# Tuning a nanobody against a bacterial spore germination immunoglobulin-like domain-containing protein

Target sequence: MKLTVLSLGFVLLSGWLTNPHIASSSIPVEPSPAQQSVLVDGLPVPIPEYSNELFQNVTVQKIGEDKYAVQGKARVFEGVIDYVVEDGHNELAKGTAKADKAAPGWGEFHFLLQVKKAEPNSTLILVLFEESGKDDGQRLAELPIALPER

Starting nanobody: QVQLQESGGGTVQPGGSLKLSCSAAPESKYKLRVVGWFRQAPGQEREFVAGISSRGGSTYYADSVKGRFTISRDNAMNAVYLQMNSVKAEDTAVYYCAAMVRGRDVYEADVYDYWGQGTQVTVSS

In silico complex, binder last:
């Protein structure tokens, strides 16, 4: 009888995706399961990917001590993406990035972010949004993303 | 609330120039993403003329006015101007300033949130 179990390949992929609860606006949105991985300390780790109605396929990599690469797709007016970096108490950075297409199309964007923690044990949250002029600058479609520690 | 006020309308000869102004009040409580000019001649639909965005200063023009009209913005004065050069009889219309707080299709009147009362421009000999 040669009934060899060929299901071994699928058993190895389960169990390492977590879905923590999001408690506040400064807490990051839970990422989608990654389709790609990167090596961290020699081990494959999924690259977190974030999306909402105005931003898709957003990833962030730490590329230096206080430096991050941010990329993805956006569907925003004139391709202008607004962002801030917060730590729960302070706004540490604020700016804009440009996608290569404007709404209603999806444009690709990439930018470099340099930001230093105000407190060593804080968590930095990058928030992408489209700023409206309504109500002194309403933030549309906020996408909060924890900046990676590694 | 935003109230828009046009000024600068009047009579001008063909080939002449005229400058329209649009100001907004109260200026302290809003961020206008796009300010545009529309015009309406008797018996015609309101049509887009020109627009300017607040963030990058992008300008937009109807084909019928490209090269003749220039839109500009003075953020310190919270004002938008339409410089009309080489005017033609076809430019005779009531000109309306309009604004939107969230950027959308700048050519579509239906997406503009606020409108002025209009100012008459008459091109005649």
């Amino acid at each position: 009888m040669k009934l060899t179990v060929l299901s071994l390949g699928f058993v190895l992929l389960s169990g390492w995706l977590t879905n923590p609860h999001i408690a506040s606006s400064s807490i990051p949105v839970e990422p989608s399961p990654a389709q790609q991985s990167v090596l961290v300390d020699g081990l494959p780790v999924p690259i977190p990917e974030y999306s909402n109605e105005l931003f898709q396929n957003v990833t962030v990599q730490k590329i230096g001590e206080d430096k991050y690469a941010v990329q993805g797709k956006a569907r925003v007016f004139e391709g202008v993406i607004d962002y801030v970096v917060e730590d729960g108490h302070n706004e540490l950075a604020k700016g804009t990035a440009k996608a290569d297409k404007a709404a209603p199309g999806w444009g690709e964007f990439h930018f470099l972010l340099q930001v230093k923690k105000a407190e060593p044990n804080s968590t930095l949250i990058l928030v992408l949004f489209e700023e409206s002029g309504k109500d002194d600058g309403q933030r549309l479609a906020e996408l909060p993303i924890a900046l990676p520690e590694r | 609330q935003v109230q828009l006020q046009e000024s600068g309308g009047g009579t001008v000869q063909p080939g002449g120039s005229l400058k329209l102004s649009c100001s907004a009040a109260p200026e302290s409580k809003y961020k206008l993403r796009v300010v545009g000019w529309f015009r309406q001649a008797p018996g015609q639909e309101r049509e887009f003329v020109a627009g300017i965005s607040s963030r990058g200063g992008s300008t937009y023009y109807a084909d019928s006015v490209k090269g003749r009209f220039t839109i500009s913005r003075d953020n310190a004065m919270n004002a938008v101007y339409l410089q009309m050069n080489s005017v033609k009889a076809e430019d005779t219309a009531v000109y309306y300033c309009a604004a939107m707080v969230r950027g959308r299709d700048v050519y579509e009147a239906d997406v503009y949130d606020y409108w002025g009362q209009g100012t008459q421009v008459t091109v005649s000999s």

The site spans strand residues of the target (Val80, Asp82, Thr96, Lys98, Glu130 to Ser132, Leu140) and loop residues (Phe77, Glu78, Gly133 to Asp136). Numbering runs sequentially along each chain, without an antibody numbering scheme.

All structures and outcomes here are predictions and may not reflect real binding. Each trial mutates the reference, meaning the best design so far. The first reference is the starting nanobody, which cannot be placed reliably on the target.

## Across the three CDRs

Trial 1, Gly103→Arg in CDR3, yields a binder predicted to grip the target less firmly than the reference. Arginine adds bulk and positive charge where there was no side chain. Neither version docks convincingly, so contacts cannot explain the drop.

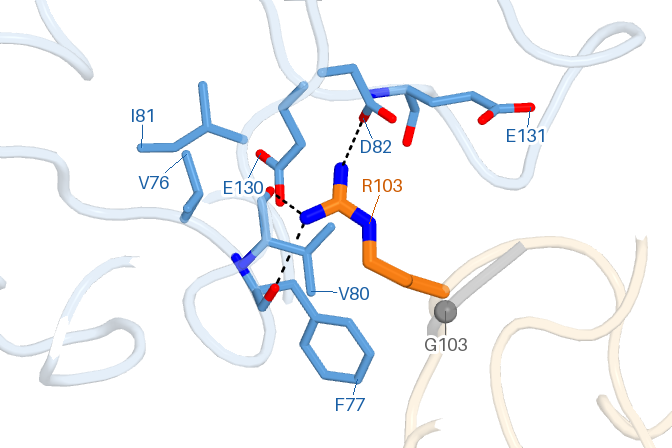
Gly103→Arg near target Phe77, Asp82 and Glu131, with the old binder overlaid on the new pose; in close-ups the old side chain is gray, the new one orange and target residues blue. Only one of the repeated predictions is pictured each time, with dashes for its possible hydrogen bonds; the description keeps to bonds found in a majority of the models.

In trial 2, the CDR2 variant Arg55→Pro is predicted to bind less avidly than the reference. Proline removes a charge and restricts the backbone, but the placement remains too uncertain to say which matters.

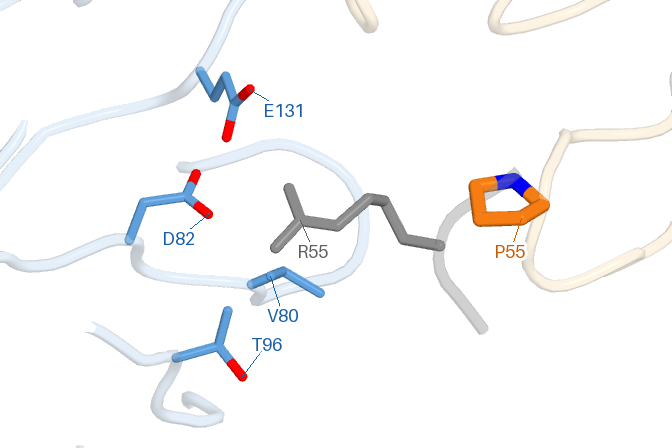
Arg55→Pro, with target Val80, Asp82, Thr96 and Glu131.

After Gly103→Phe in trial 3, the modelled interface is plausibly less stable. An aromatic ring at this CDR3 position also falls short of glycine, again with no dependable contacts to interpret.

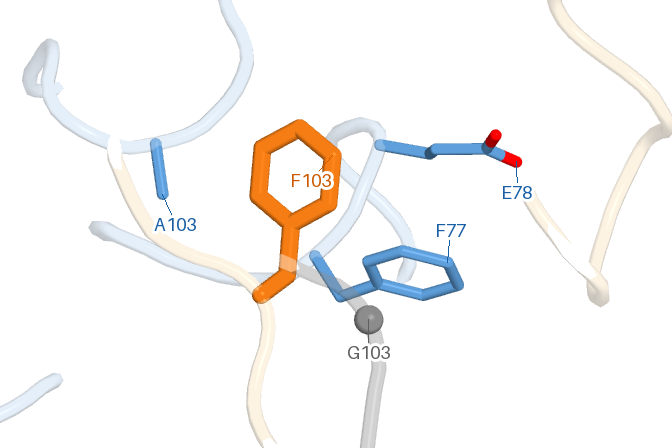
Gly103→Phe, with target Phe77, Glu78 and Ala103.

In trial 4, the CDR1 variant Tyr30→Ser comes out ahead of the reference in predicted binding. The nanobody now takes up a defined position, with Ser30 just grazing target Gly133, Lys134 and Asp135. Such faint contact suggests that the gain comes from shedding a bulky ring beside this loop. Ser30 is carried forward.

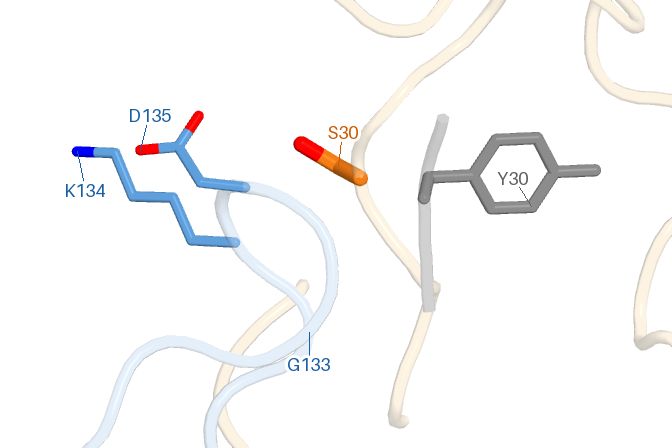
Tyr30→Ser, with target Gly133, Lys134 and Asp135.

## CDR3 and CDR2 around Phe77, Glu78 and Asp82

In trial 5, the computed effect of Arg104→Val in CDR3 is strongly detrimental. Arg104 only brushes target Phe77, yet with valine the binding orientation becomes uncertain. That light contact does not explain so large a loss. Arginine may support the loop's shape or complement this acidic surface.

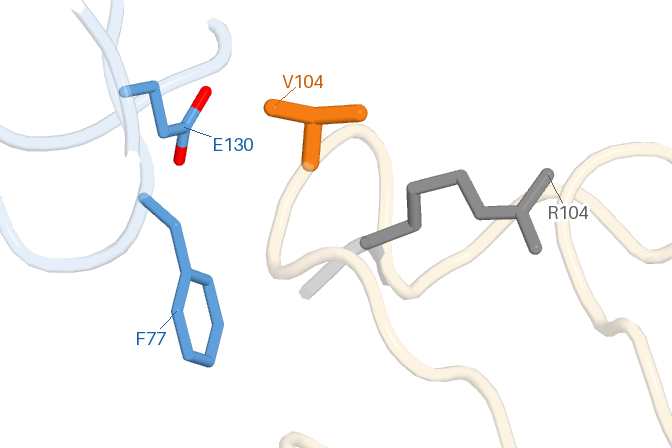
Arg104→Val, with target Phe77 and Glu130.

If the binder acquires Tyr60→Thr in CDR2, as in trial 6, the complex is expected to be much less stable. Tyr60 hydrogen-bonds to target Glu78, whereas the variant has no reliable placement. Threonine also carries a hydroxyl, but probably on too short a side chain to reach the carboxylate.

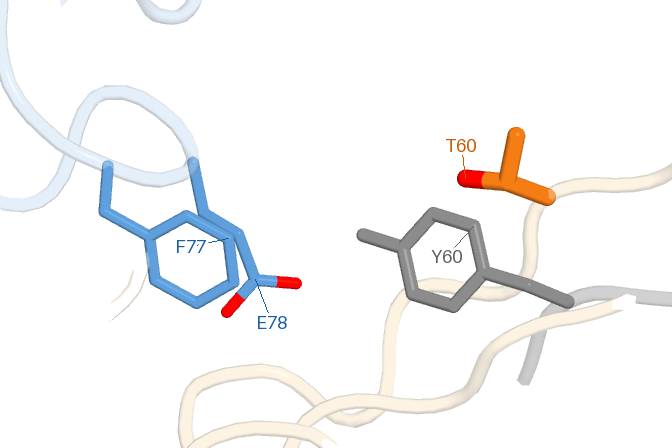
Tyr60→Thr, with target Phe77 and Glu78.

Trial 7, Gly103→Pro, gives a binder with a weaker predicted hold than the reference. Gly103 lies at the fringe of target Phe77, and with proline the docking is no longer well defined. Since arginine and phenylalanine also lose here, CDR3 may need glycine's small size or backbone freedom.

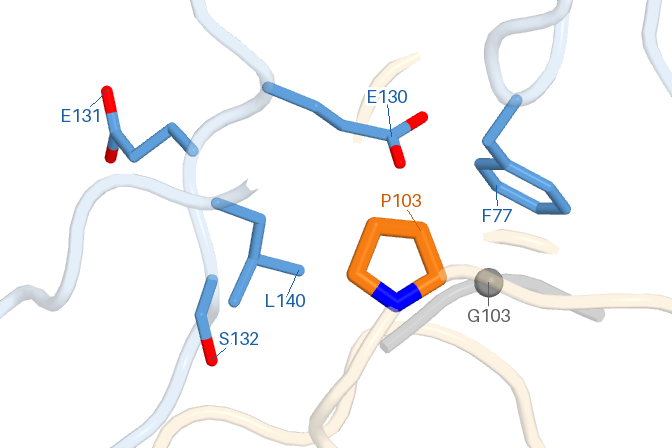
Gly103→Pro, with target Phe77, Glu130 to Ser132 and Leu140.

The Arg55→His variant of trial 8 is expected to bind less tightly than the reference. Binder Arg55 forms a salt bridge with target Asp82, while the histidine version finds no trustworthy position. Histidine is shorter and mostly uncharged at neutral pH. Together with the proline result, this suggests a need for a long, positive side chain.

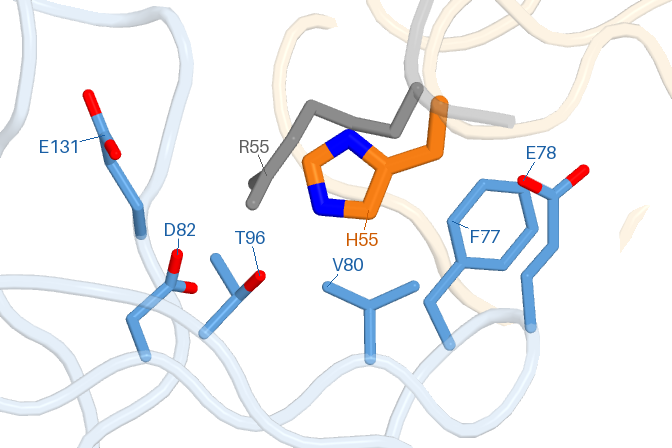
Arg55→His, with target Asp82 and nearby Val80, Thr96 and Glu131.

## CDR2 beside Glu78 and Val80

After Ser58→Asn in trial 9, the modelled interface is plausibly more stable. Binder Ser58 hydrogen-bonds to target Glu78. Asparagine makes such a bond too and also rests against the glutamate, so its larger side chain seems to add contact without giving up polarity. Asn58 joins Ser30 in the reference.

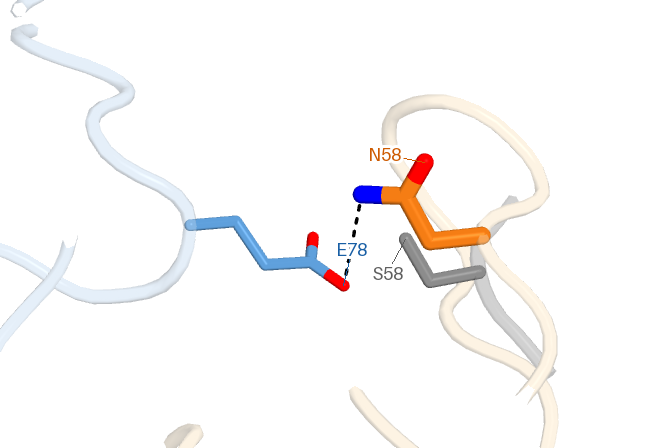
Ser58→Asn, with target Glu78.

In trial 10, the Gly56→Leu variant surpasses the reference in predicted binding. Binder Gly56 makes no consistent contact, whereas leucine lies against target Glu78 and Val80, probably covering nonpolar surface that glycine leaves open.

Other contacts adjust as well. Binder Ser30 gains a hydrogen bond to the target's Asp135 backbone, and binder Val101 meets target Lys134, while binder Lys31 stops pressing against target Gly133. Leu56 enters the reference.

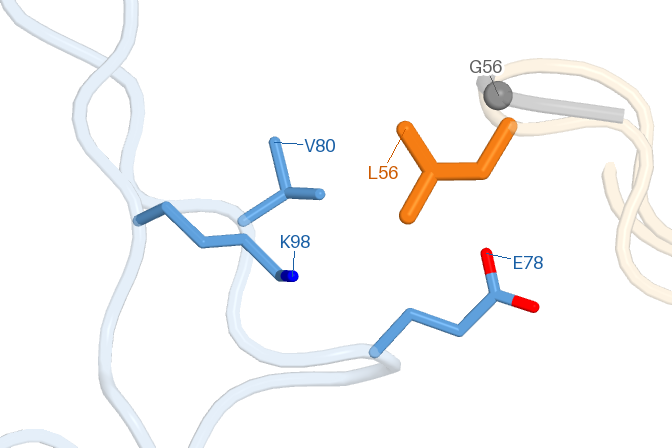
Gly56→Leu, with target Glu78, Val80 and Lys98.

## CDR1 and CDR3 along Glu131 to Asp136

In trial 11, the modelled effect of Arg33→Met in CDR1 is roughly neutral. Arg33 forms a salt bridge with target Glu131 and a hydrogen bond to its backbone. Methionine instead nestles against Glu131 and Ser132, and binder Lys31 loses its salt bridge to target Asp136. The new contact may offset these losses, and exposed salt bridges often contribute little because water competes for the charges. The reference keeps Arg33.

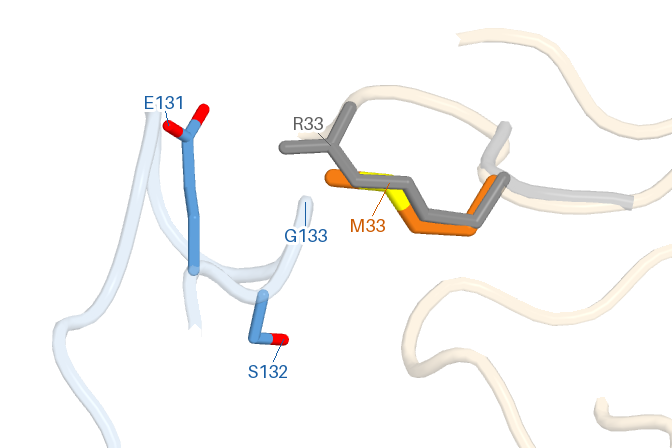
Arg33→Met, with target Glu131, Ser132 and Gly133.

With Val101→Leu in CDR3, trial 12, the complex is expected to be about as stable as before. Both residues sit against target Gly133 and Lys134 and share a backbone-to-backbone hydrogen bond with Gly133, but leucine lacks valine's backbone bond to Ser132.

The binder also shifts. Its Lys31 gains contact with Gly133, while its Lys29 and Ser30 lose their links to target Asp135 and Asp136. The larger side chain appears to be accommodated without net benefit, so Val101 stays.

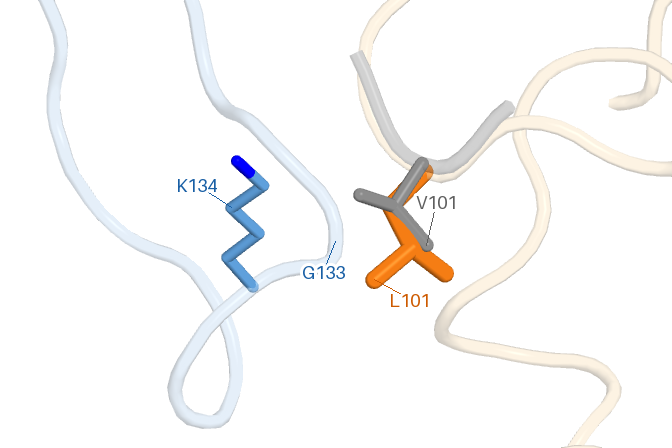
Val101→Leu, with target Gly133 and Lys134.

## CDR2 facing Glu78, Val80 and Lys98

Trial 13, Leu56→Ser, yields a binder predicted to hold the target less firmly than the reference. Serine hydrogen-bonds to target Glu78 but gives up leucine's close fit against Glu78 and Val80. At this position, covering surface seems to be worth more than a hydrogen bond.

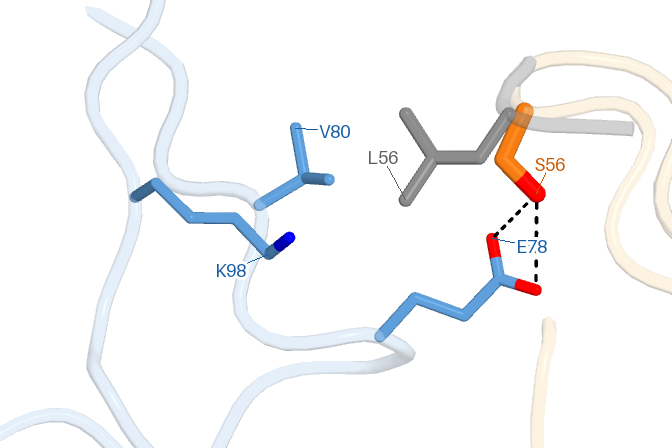
Leu56→Ser, with target Glu78, Val80 and Lys98.

The Leu56→Glu variant of trial 14 is predicted to bind about as well as the reference. Glutamate still lies against target Glu78 and Val80 and adds a salt bridge to target Lys98, although binder Ser30 loses its bond to the Asp135 backbone.

Leucine and glutamate both span this patch, while glycine and serine do not, which points to reach as the main requirement. The salt bridge brings no net gain, perhaps because it puts a negative charge beside Glu78. Leu56 is retained.

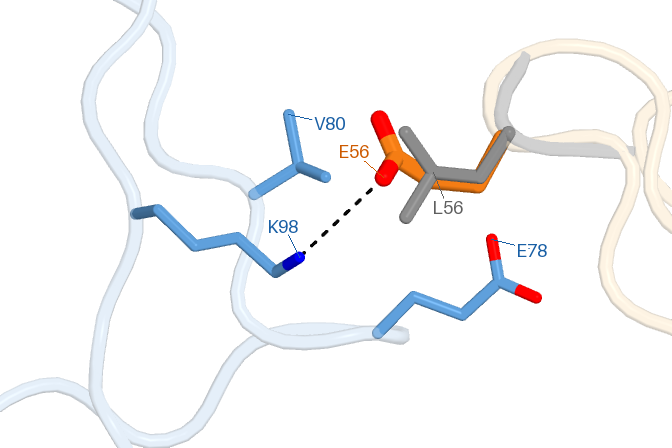
Leu56→Glu, with target Glu78, Val80 and Lys98.

## CDR1 beside Gly133 to Asp136

After Ser30→Pro in trial 15, the modelled interface is plausibly as stable as before. Proline cannot donate serine's hydrogen bond to the target's Asp135 backbone and only skims Gly133. Binder Lys29 also loses its contact with Asp135 and its backbone bond to Asp136. These links therefore look dispensable, which supports the idea that compactness is what counts at position 30. Serine remains.

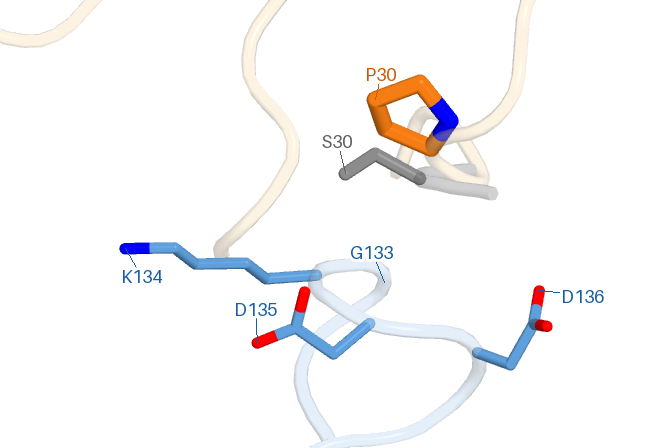
Ser30→Pro, with target Gly133 to Asp136.

In trial 16, the Lys31→Arg variant is about level with the reference in predicted binding. Both residues form a salt bridge with target Asp136 and a backbone-to-backbone hydrogen bond with Gly133. Arginine also leans on Gly133, apparently to little effect, and the reference keeps lysine.

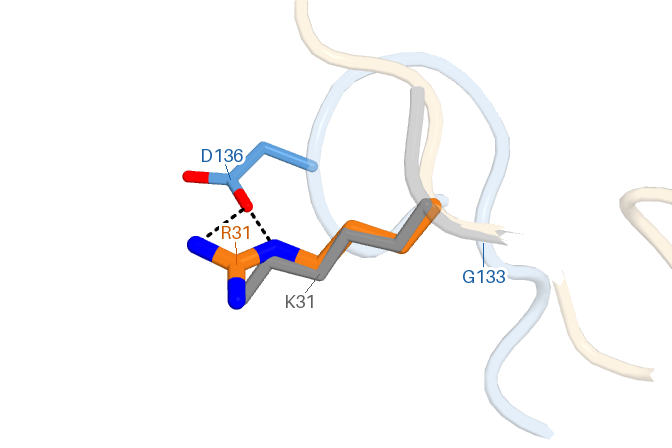
Lys31→Arg, with target Gly133 and Asp136.

## The whole interface

The best design overall is Tyr30→Ser + Gly56→Leu + Ser58→Asn. It is predicted to bind far better than the starting nanobody, and its interface is modelled with confidence.

Final sequence: QVQLQESGGGTVQPGGSLKLSCSAAPESKSKLRVVGWFRQAPGQEREFVAGISSRLGNTYYADSVKGRFTISRDNAMNAVYLQMNSVKAEDTAVYYCAAMVRGRDVYEADVYDYWGQGTQVTVSS

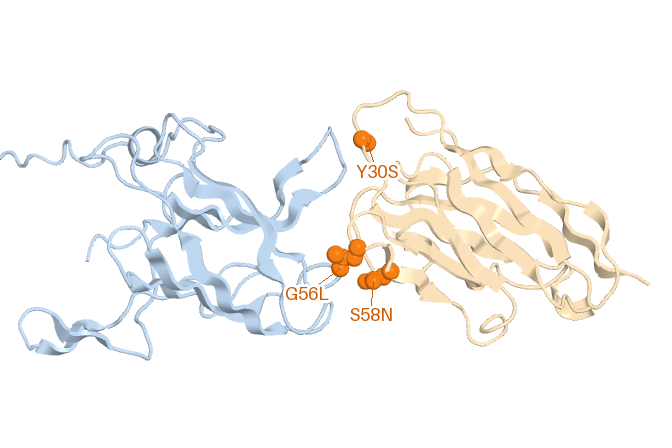
The final complex, with the target pale blue, the binder pale orange and the side chains that differ from the start as orange spheres.

The predictions favor a CDR2 fitted around target Glu78. Binder Ser53, Asn58 and Tyr60 hydrogen-bond to it, and Arg55 pairs with target Asp82. Position 56 does best with a side chain long enough to cover Glu78 and Val80, such as leucine or glutamate. Nearby, binder Val34, Ser53 and Val106 surround target Phe77, and binder Arg102 rests on target Leu140, although none of these four was varied.

Along target Glu131 to Asp136, the predictions are more forgiving. They favor a compact residue at binder position 30 and accept lysine or arginine at 31, arginine or methionine at 33, and valine or leucine at 101. Backbone hydrogen bonds from positions 31 and 101 to target Gly133 persist when those side chains are swapped.

The predictions argue against tyrosine at binder position 30, glycine or serine at 56, and the tested replacements of Arg55 and Gly103. The largest computed losses come from shortening Tyr60 or Arg104, even though Arg104 makes hardly any direct contact with the target.